The target was a DUF2218 domain-containing protein from Actinomycetes, and the sequence used may cover only one domain of it. The site was a largely helical surface on which arginines and histidines lay beside a hydrophobic patch.

Target sequence: MATDAPARYAKQLGSHLGRRLTVVNEDSATRILFDGGECRLVCGDNALHMYASGSSEEVLDRIEDVVGRHLERFGARAGLVVNWVR

Starting antibody Fv: VH: QVQLQQSGAELMKPGASVKISCKATGYSLTKYWTAWVKQRPGHGLEWIGEIYPANGKTNYNEKFKGKATFTADTSSNTAYMQLSSLTSEDSAVYYCARVGTFLSEDYYWGQGTTLTVSS VL: DIQMTQTTSSLSASLGDRVTISCRASQDIVSELNWYQQKPDGTVKLLIYYAKFLQSGVPSRFSGSGSGTDYSLTISNLEQEDIATYFCQQEYSDTETFGGGTKLEIK

This is the structural model for those sequences.
């Protein structure tokens, strides 16, 4: 996800999803723990890198959908787009 | 099997307080938020708030602040809601529910507890 | 607070019909919406979570759709046991709210 504010979106996503999910803040990443998988958020230069993993293709699809929809909602005014690659 | 067993019906007088229990079986209360919901005829469902028993954190609907107080006893795996200064407006069915997560099908409701407040 | 509006308070349909129950949020809730069935005896069951995922044990004739502010529950091939009140609920905000409910009757 291309953005000039990757840390802000990572914090915003972690705060929102952290109401129900375990969020682990590491020095270089934010990890969001789902049942059967996780999403790791890493701030890059003008980008937020997102790494999803899951116990099945179905779980992985759901994690990508949840994370992607929320980030696009948070970045709607900036026209943010999330694309997943496998 | 996940189950939430609520305490029985209560008949109370105005001004009193009542404590409704919600005993969880099949899972640990410390792993989930527990929500409380009010239902009166003609008023639909109203979310009262929730508690996370592992650390005691609560969120209350502003409408119910001062009316409802949530506690939990993790040793008995039981959540509680106390309603204070009862009025006829508090007559309702009250539900507890396990709150799920975005990818979890873990929404389980108790059977409901009928509270009647009358003089 | 996020207001959840179910404009249809009651609905009458025939066995075998397809019905759609609508739910509108006062702001974008990012698909954080659940559908519940409350039977006449007061029993409440989750049908759909995250707007579109079917709860385990719920018949496939139930489906959810929508995004943003507009969401729908569709019941295909109505059966007698589908007599119930259907509620939507948002979980996006810290204060969760329910729609007013849609009572389904079979004529």

Numbering is sequential along each chain and follows no antibody scheme. Binder residues carry the prefix VH or VL, and residues without a prefix belong to the target. In each round, a script made replacements in the parent sequence, meaning the best design up to that point, and the variant was compared with that parent. All structures were computed, and every change in binding described here is a prediction rather than a measurement.

## Round 1: VL E32Q

VL E32Q, in CDR-L1, weakened the modelled interaction. Glutamine preserved the glutamate's hydrogen bonds to target H16 and H70 and still rested against H70, but the salt bridge with R19 was lost. Since the side chains are nearly the same shape, the negative charge was probably what mattered. The glutamate was retained.

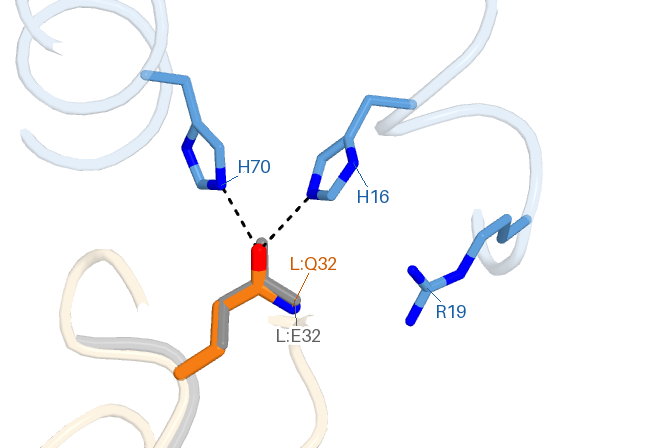
VL E32Q is shown with the old side chain in gray, the new one in orange, and target H16, R19 and H70 in blue. Each close-up shows one of several predicted models, with close polar atoms joined by dashes; the text goes by what most predictions agree on, which may be fewer bonds.

## Round 2: VH T101I and VL D94Y

Together, VH T101I in CDR-H3 and VL D94Y in CDR-L3 made the modelled interaction much weaker, and both were discarded. The threonine had lain against target R20 and L21, and the aspartate had formed a salt bridge with R19. The variant could not be placed reliably on the target. The larger side chains may have crowded the interface, but their effects could not be separated.

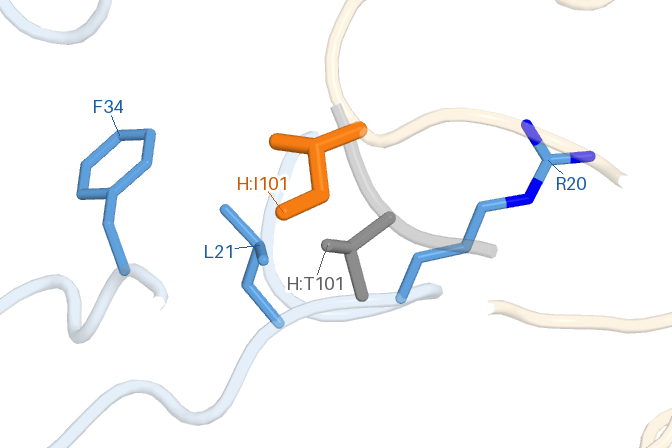
VH T101I is shown with target R20, L21 and F34.

## Round 3: VL V30I

With VL V30I in CDR-L1, the modelled interaction became weaker, so valine stayed. Valine had contacted target R69, H70 and R73, whereas isoleucine met H70, R73 and F74. VH L103 gained a backbone hydrogen bond to R62, but VL E32 stopped packing against H70. The extra methyl group may have disturbed the fit around that histidine.

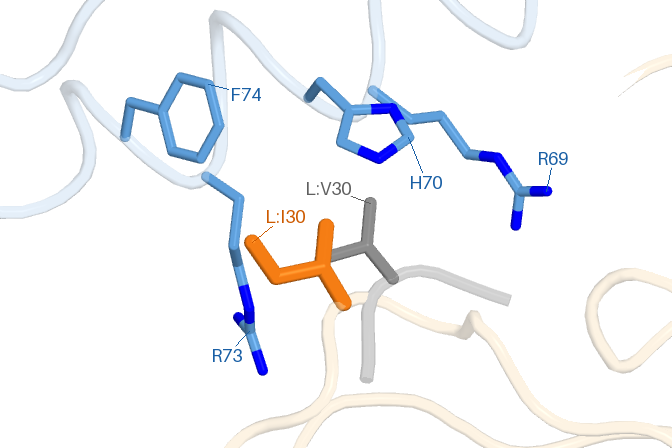
VL V30I appears beside target R69, H70, R73 and F74.

## Round 4: VH G100D

The CDR-H3 replacement VH G100D gave a weaker modelled interaction and was dropped. Glycine had only grazed target R20, and no trustworthy arrangement emerged for the variant. An acid near an arginine might seem favorable, and the contacts did not explain the loss.

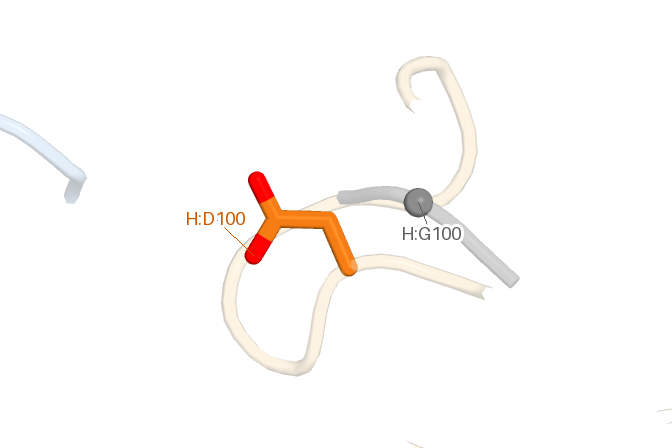
VH G100D is shown with the variant laid onto the parent's pose, with no target residue near enough to be drawn.

## Round 5: VH L103R

VH L103R, also in CDR-H3, greatly weakened the modelled interaction. Leucine had nestled among target F34, R62, I63 and V66, while the variant's position on the target was uncertain. A long, positive side chain probably suited neither the hydrophobic patch nor the neighboring R62. Leucine was kept.

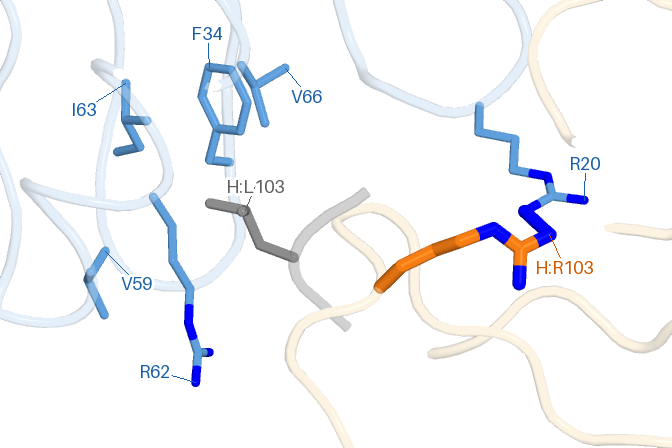
VH L103R is drawn with target R20, F34, V59, R62, I63 and V66.

## Round 6: VH G100K

After VH G100K, the modelled interaction was essentially unchanged, and the parent sequence kept its glycine. Lysine likewise made only glancing contact with target R20, although the adjacent VH T101 lost contact with L21. The position evidently had room for a side chain, suggesting that aspartate had been penalized for its charge or shape.

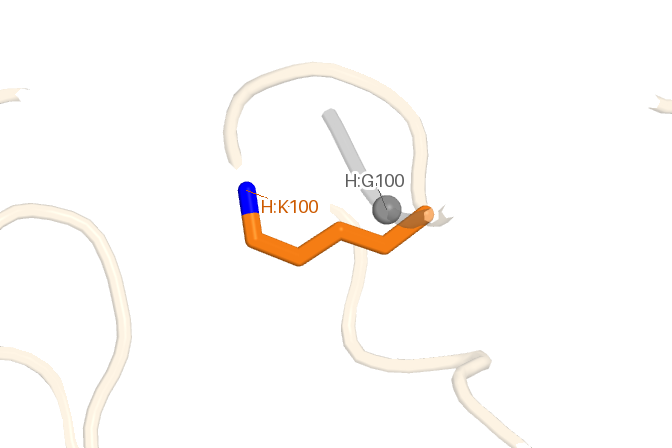
VH G100K is shown alone, as no target residue lay close enough to be drawn.

## Round 7: VL E32T

The modelled interaction became much weaker with VL E32T, which was rejected. Glutamate had linked target H16, R19 and H70, and no dependable structure of the complex was obtained with threonine. Being both neutral and short, threonine plausibly gave up the charge and also fell short of the histidines that glutamine had still reached.

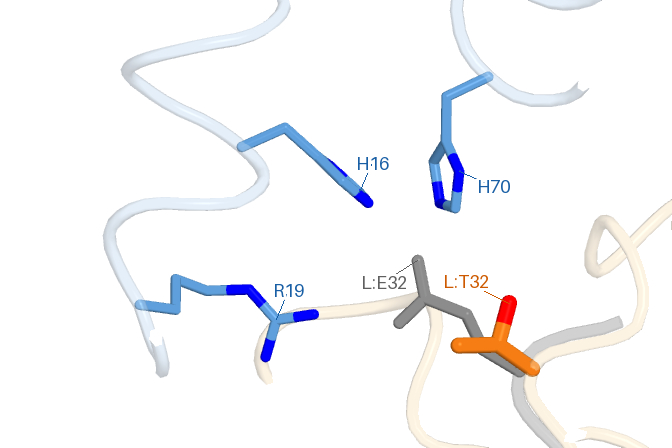
VL E32T appears with target H16, R19 and H70.

## Round 8: VL Y92F

VL Y92F, in CDR-L3, strengthened the modelled interaction and entered the parent sequence. Phenylalanine kept the tyrosine's contact with target H16 and its backbone hydrogen bond to R19, and also leaned against R73. VL D28 gained a backbone hydrogen bond to R73, while VH T101 lost contact with L21 and VH L103 with I63. Removing the hydroxyl may have let the ring settle closer to the helix bearing R73.

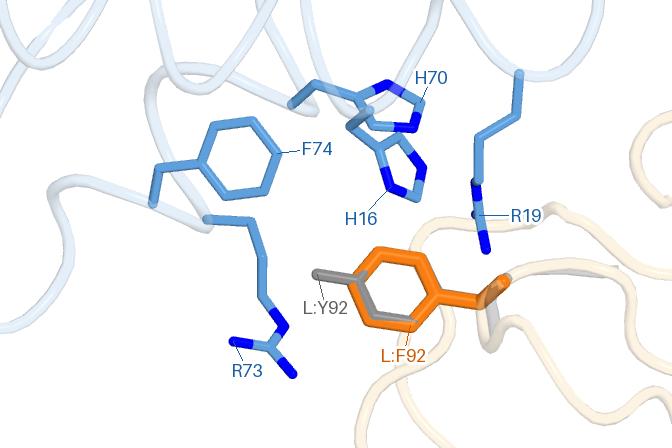
VL Y92F is shown among target H16, R19, H70, R73 and F74.

## Round 9: VL D28E and VL Y49W

Combining VL D28E in CDR-L1 with VL Y49W in the framework weakened the modelled interaction. Glutamate still touched target R73 but lacked the aspartate's salt bridge and backbone hydrogen bond. Tryptophan lay against R62, to which tyrosine had hydrogen-bonded. Elsewhere, VH T101 regained L21, and VH L103 exchanged V66 for I63. Either replacement could have caused the decline by disrupting polar contacts, and neither was kept.

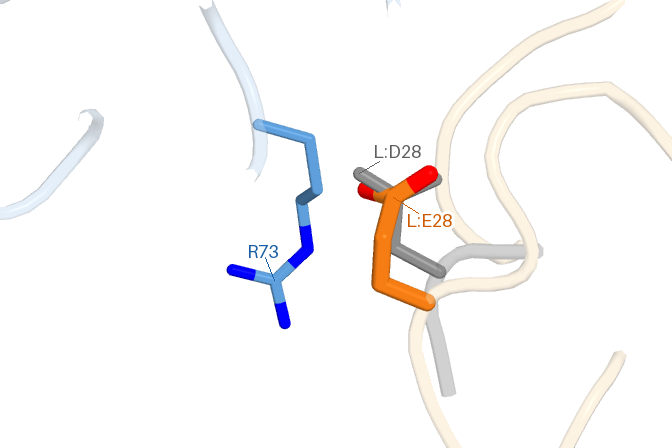
VL D28E is drawn next to target R73.

## Round 10: VH F102I

A stronger modelled interaction followed VH F102I in CDR-H3, and the replacement was carried forward. Isoleucine contacted target L17, L21 and V66, just as phenylalanine had, so its own contacts did not explain the gain. The neighboring VH T101 did gain packing against R20 and L21, hinting that a smaller hydrophobic side chain let the loop sit more snugly.

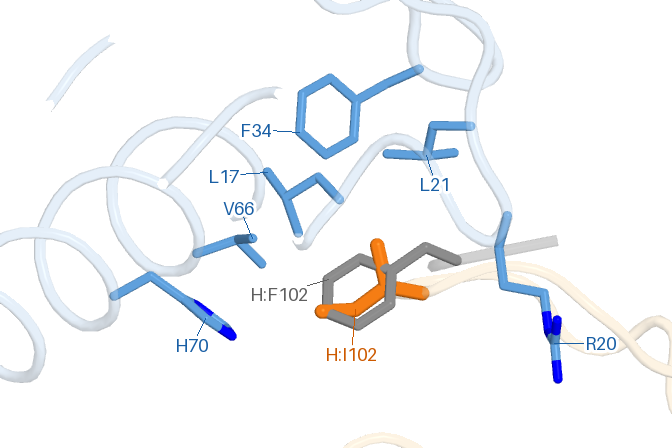
VH F102I is shown with target L17, R20, L21, F34, V66 and H70.

## Round 11: VL F92N

VL F92N left the modelled interaction far weaker. By this stage the phenylalanine ring lay against target H16, R73 and F74, and asparagine preserved only the backbone hydrogen bond to R19. Hydrogen bonds from VL Q27 and VL D28 to R73 also disappeared. Gains elsewhere, including a salt bridge from VL K52 to D65, apparently could not make up for the ring's broad nonpolar surface. Phenylalanine remained.

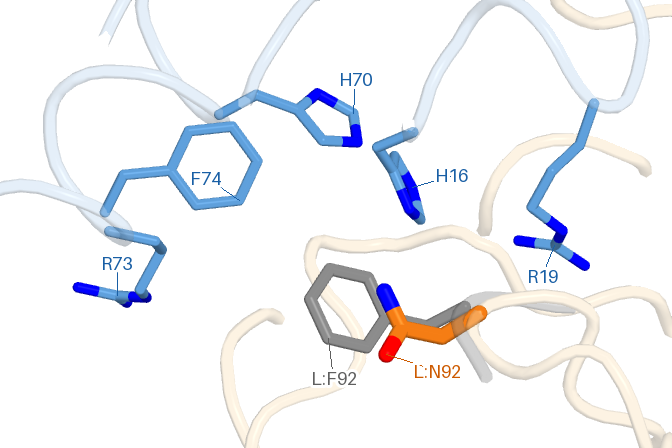
VL F92N appears among target H16, R19, H70, R73 and F74.

## Round 12: VL V30A and VL F53Y

With VL V30A in CDR-L1 and VL F53Y in CDR-L2, the modelled interaction grew stronger, and both joined the parent sequence. Alanine kept the valine's contacts with target H70 and R73 but not R69. Tyrosine maintained the ring contact with R62 and added a hydrogen bond to D65. VL Y50 gained packing against R69 and H70, and VL K52 formed a salt bridge with D65, while VL D28 lost its salt bridge with R73. The reduced bulk, the new hydroxyl or both may have helped CDR-L2 meet the helix.

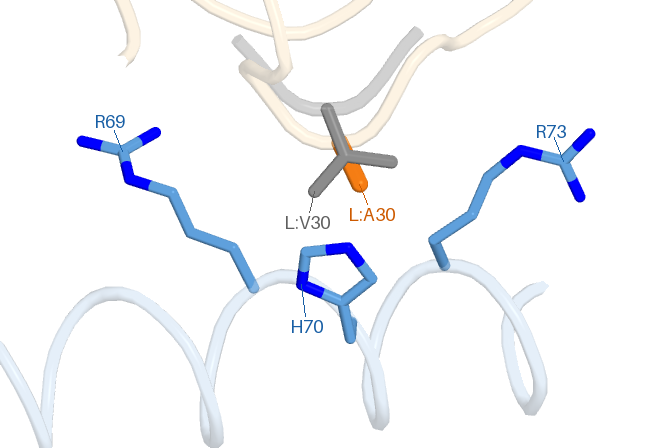
VL V30A is shown beside target R69, H70 and R73.

## Round 13: VH Y107T and VL D94T

The pairing of VH Y107T in CDR-H3 with VL D94T in CDR-L3 made little difference to the modelled interaction and was not adopted. Neither residue at VH 107 made lasting contact with the target. At VL 94, a hydrogen bond replaced the salt bridge with R19, and VL S93 lost its backbone hydrogen bond to that arginine. The charge at VL 94 therefore seemed dispensable, at least in this combination.

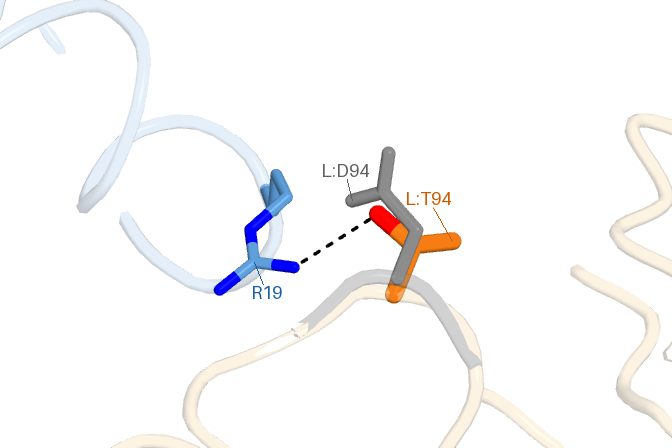
VL D94T is drawn with target R19.

## Round 14: VH T101A

VH T101A left the modelled interaction about where it was, and threonine was retained. Alanine scarcely reached target R20 and L21, against which threonine had rested, but VH I102 picked up contact with F34. Either the threonine contributed little or its neighbor compensated.

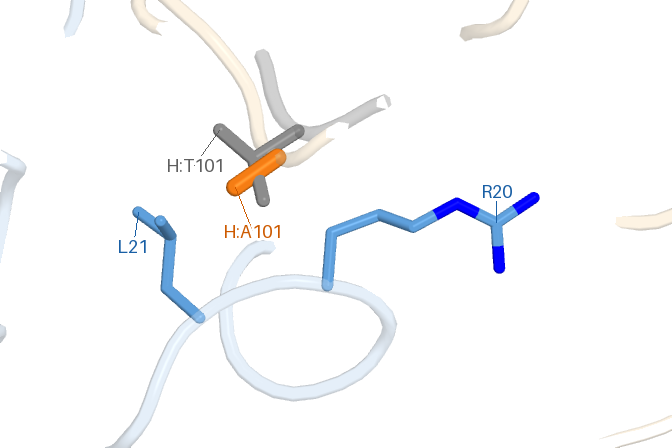
VH T101A appears next to target R20 and L21.

## Round 15: VH I102T

On making VH I102T, the modelled interaction weakened sharply. Isoleucine had been lodged against target L21 and V66, whereas threonine merely brushed V66. A new contact between VL Y50 and D65 did not offset this. The smaller, polar side chain probably covered the hydrophobic patch poorly, and isoleucine stayed.

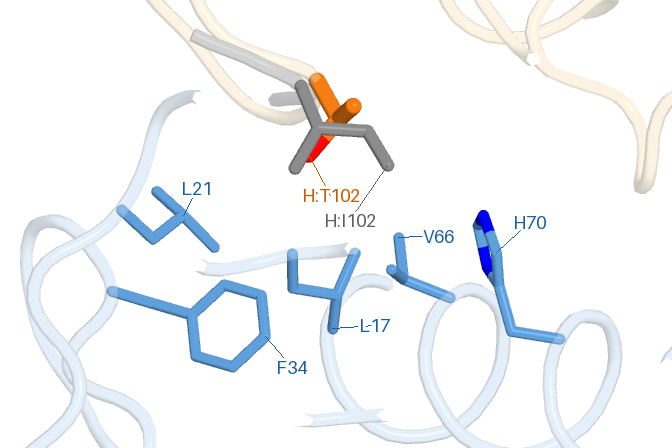
VH I102T is shown with target L17, L21, F34, V66 and H70.

## Round 16: VH L103P

VH L103P produced a much weaker modelled interaction and was set aside. Of the leucine's contacts with target F34, R62 and V66, proline kept only R62. VH I102 reached F34 and VL E91 gained a salt bridge with R20, but VH T101 lost L21 and VL F92 lost its backbone hydrogen bond to R19. As with arginine, poor filling of the hydrophobic patch was a likely cause, perhaps compounded by proline's constraint on the loop.

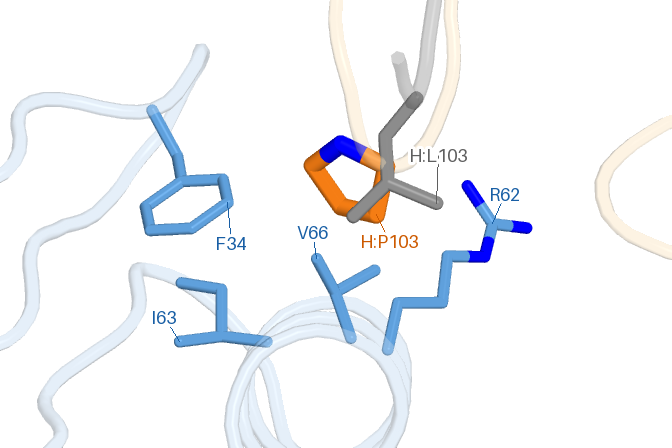
VH L103P is drawn beside target F34, R62, I63 and V66.

## Round 17: VL Y53R

With VL Y53R, the modelled interaction was far weaker, and tyrosine was kept. Arginine turned the hydrogen bond to target D65 into a salt bridge and still lay against R62, but this brought positive charges close together. VL Y50 also lost contact with R69 and H70, and VH L103 with V66. Repulsion and loss of the ring may have unsettled the packing along this helix.

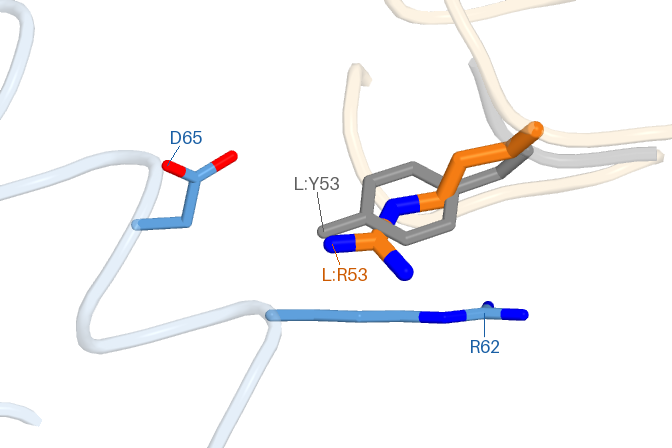
VL Y53R is shown with target R62 and D65.

## The final design and the target's preferences

The best design was the one from round 12, carrying VH F102I, VL V30A, VL F53Y and VL Y92F. Its modelled interaction was much stronger than that of the starting Fv, and its interface was predicted with confidence.

Final Fv: VH: QVQLQQSGAELMKPGASVKISCKATGYSLTKYWTAWVKQRPGHGLEWIGEIYPANGKTNYNEKFKGKATFTADTSSNTAYMQLSSLTSEDSAVYYCARVGTILSEDYYWGQGTTLTVSS VL: DIQMTQTTSSLSASLGDRVTISCRASQDIASELNWYQQKPDGTVKLLIYYAKYLQSGVPSRFSGSGSGTDYSLTISNLEQEDIATYFCQQEFSDTETFGGGTKLEIK

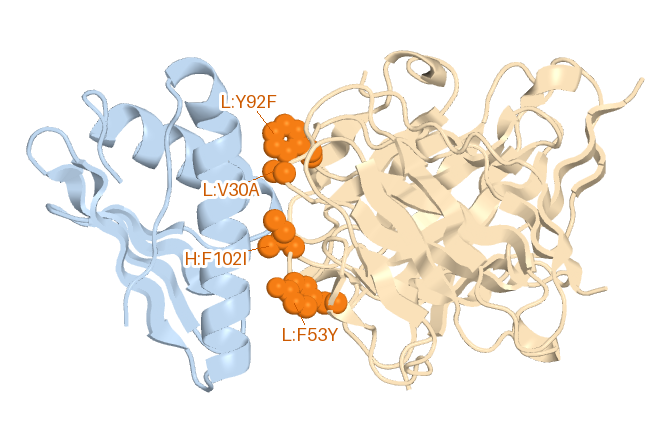
The whole final complex is shown with the target in pale blue, the binder in pale orange, and side chains that differ from the start as orange spheres.

On the heavy chain, the predictions favored branched hydrophobic side chains, VH I102 and VH L103, over the patch formed by target L21, F34 and V66. On the light chain, they favored phenylalanine at VL 92 against H16, H70, R73 and F74, and glutamate at VL 32 to reach H16 and H70, although its early salt bridge with R19 was absent from the final model. Alanine at VL 30 and tyrosine at VL 53 were favored as a pair. VH E50 and VL E96 formed salt bridges with R20 but were never varied, while VH 100, VH 101, VH 107 and VL 94 tolerated certain replacements without benefit.

The predictions argued against a small polar residue at VH 102 or VL 92, arginine or proline at VH 103, aspartate at VH 100, a neutral residue at VL 32, added bulk at VL 30, and positive charge beside target R62. Overall, they favored closely fitted nonpolar side chains on the hydrophobic surfaces, with acids and hydrogen-bonding groups placed to meet the target's arginines and histidines.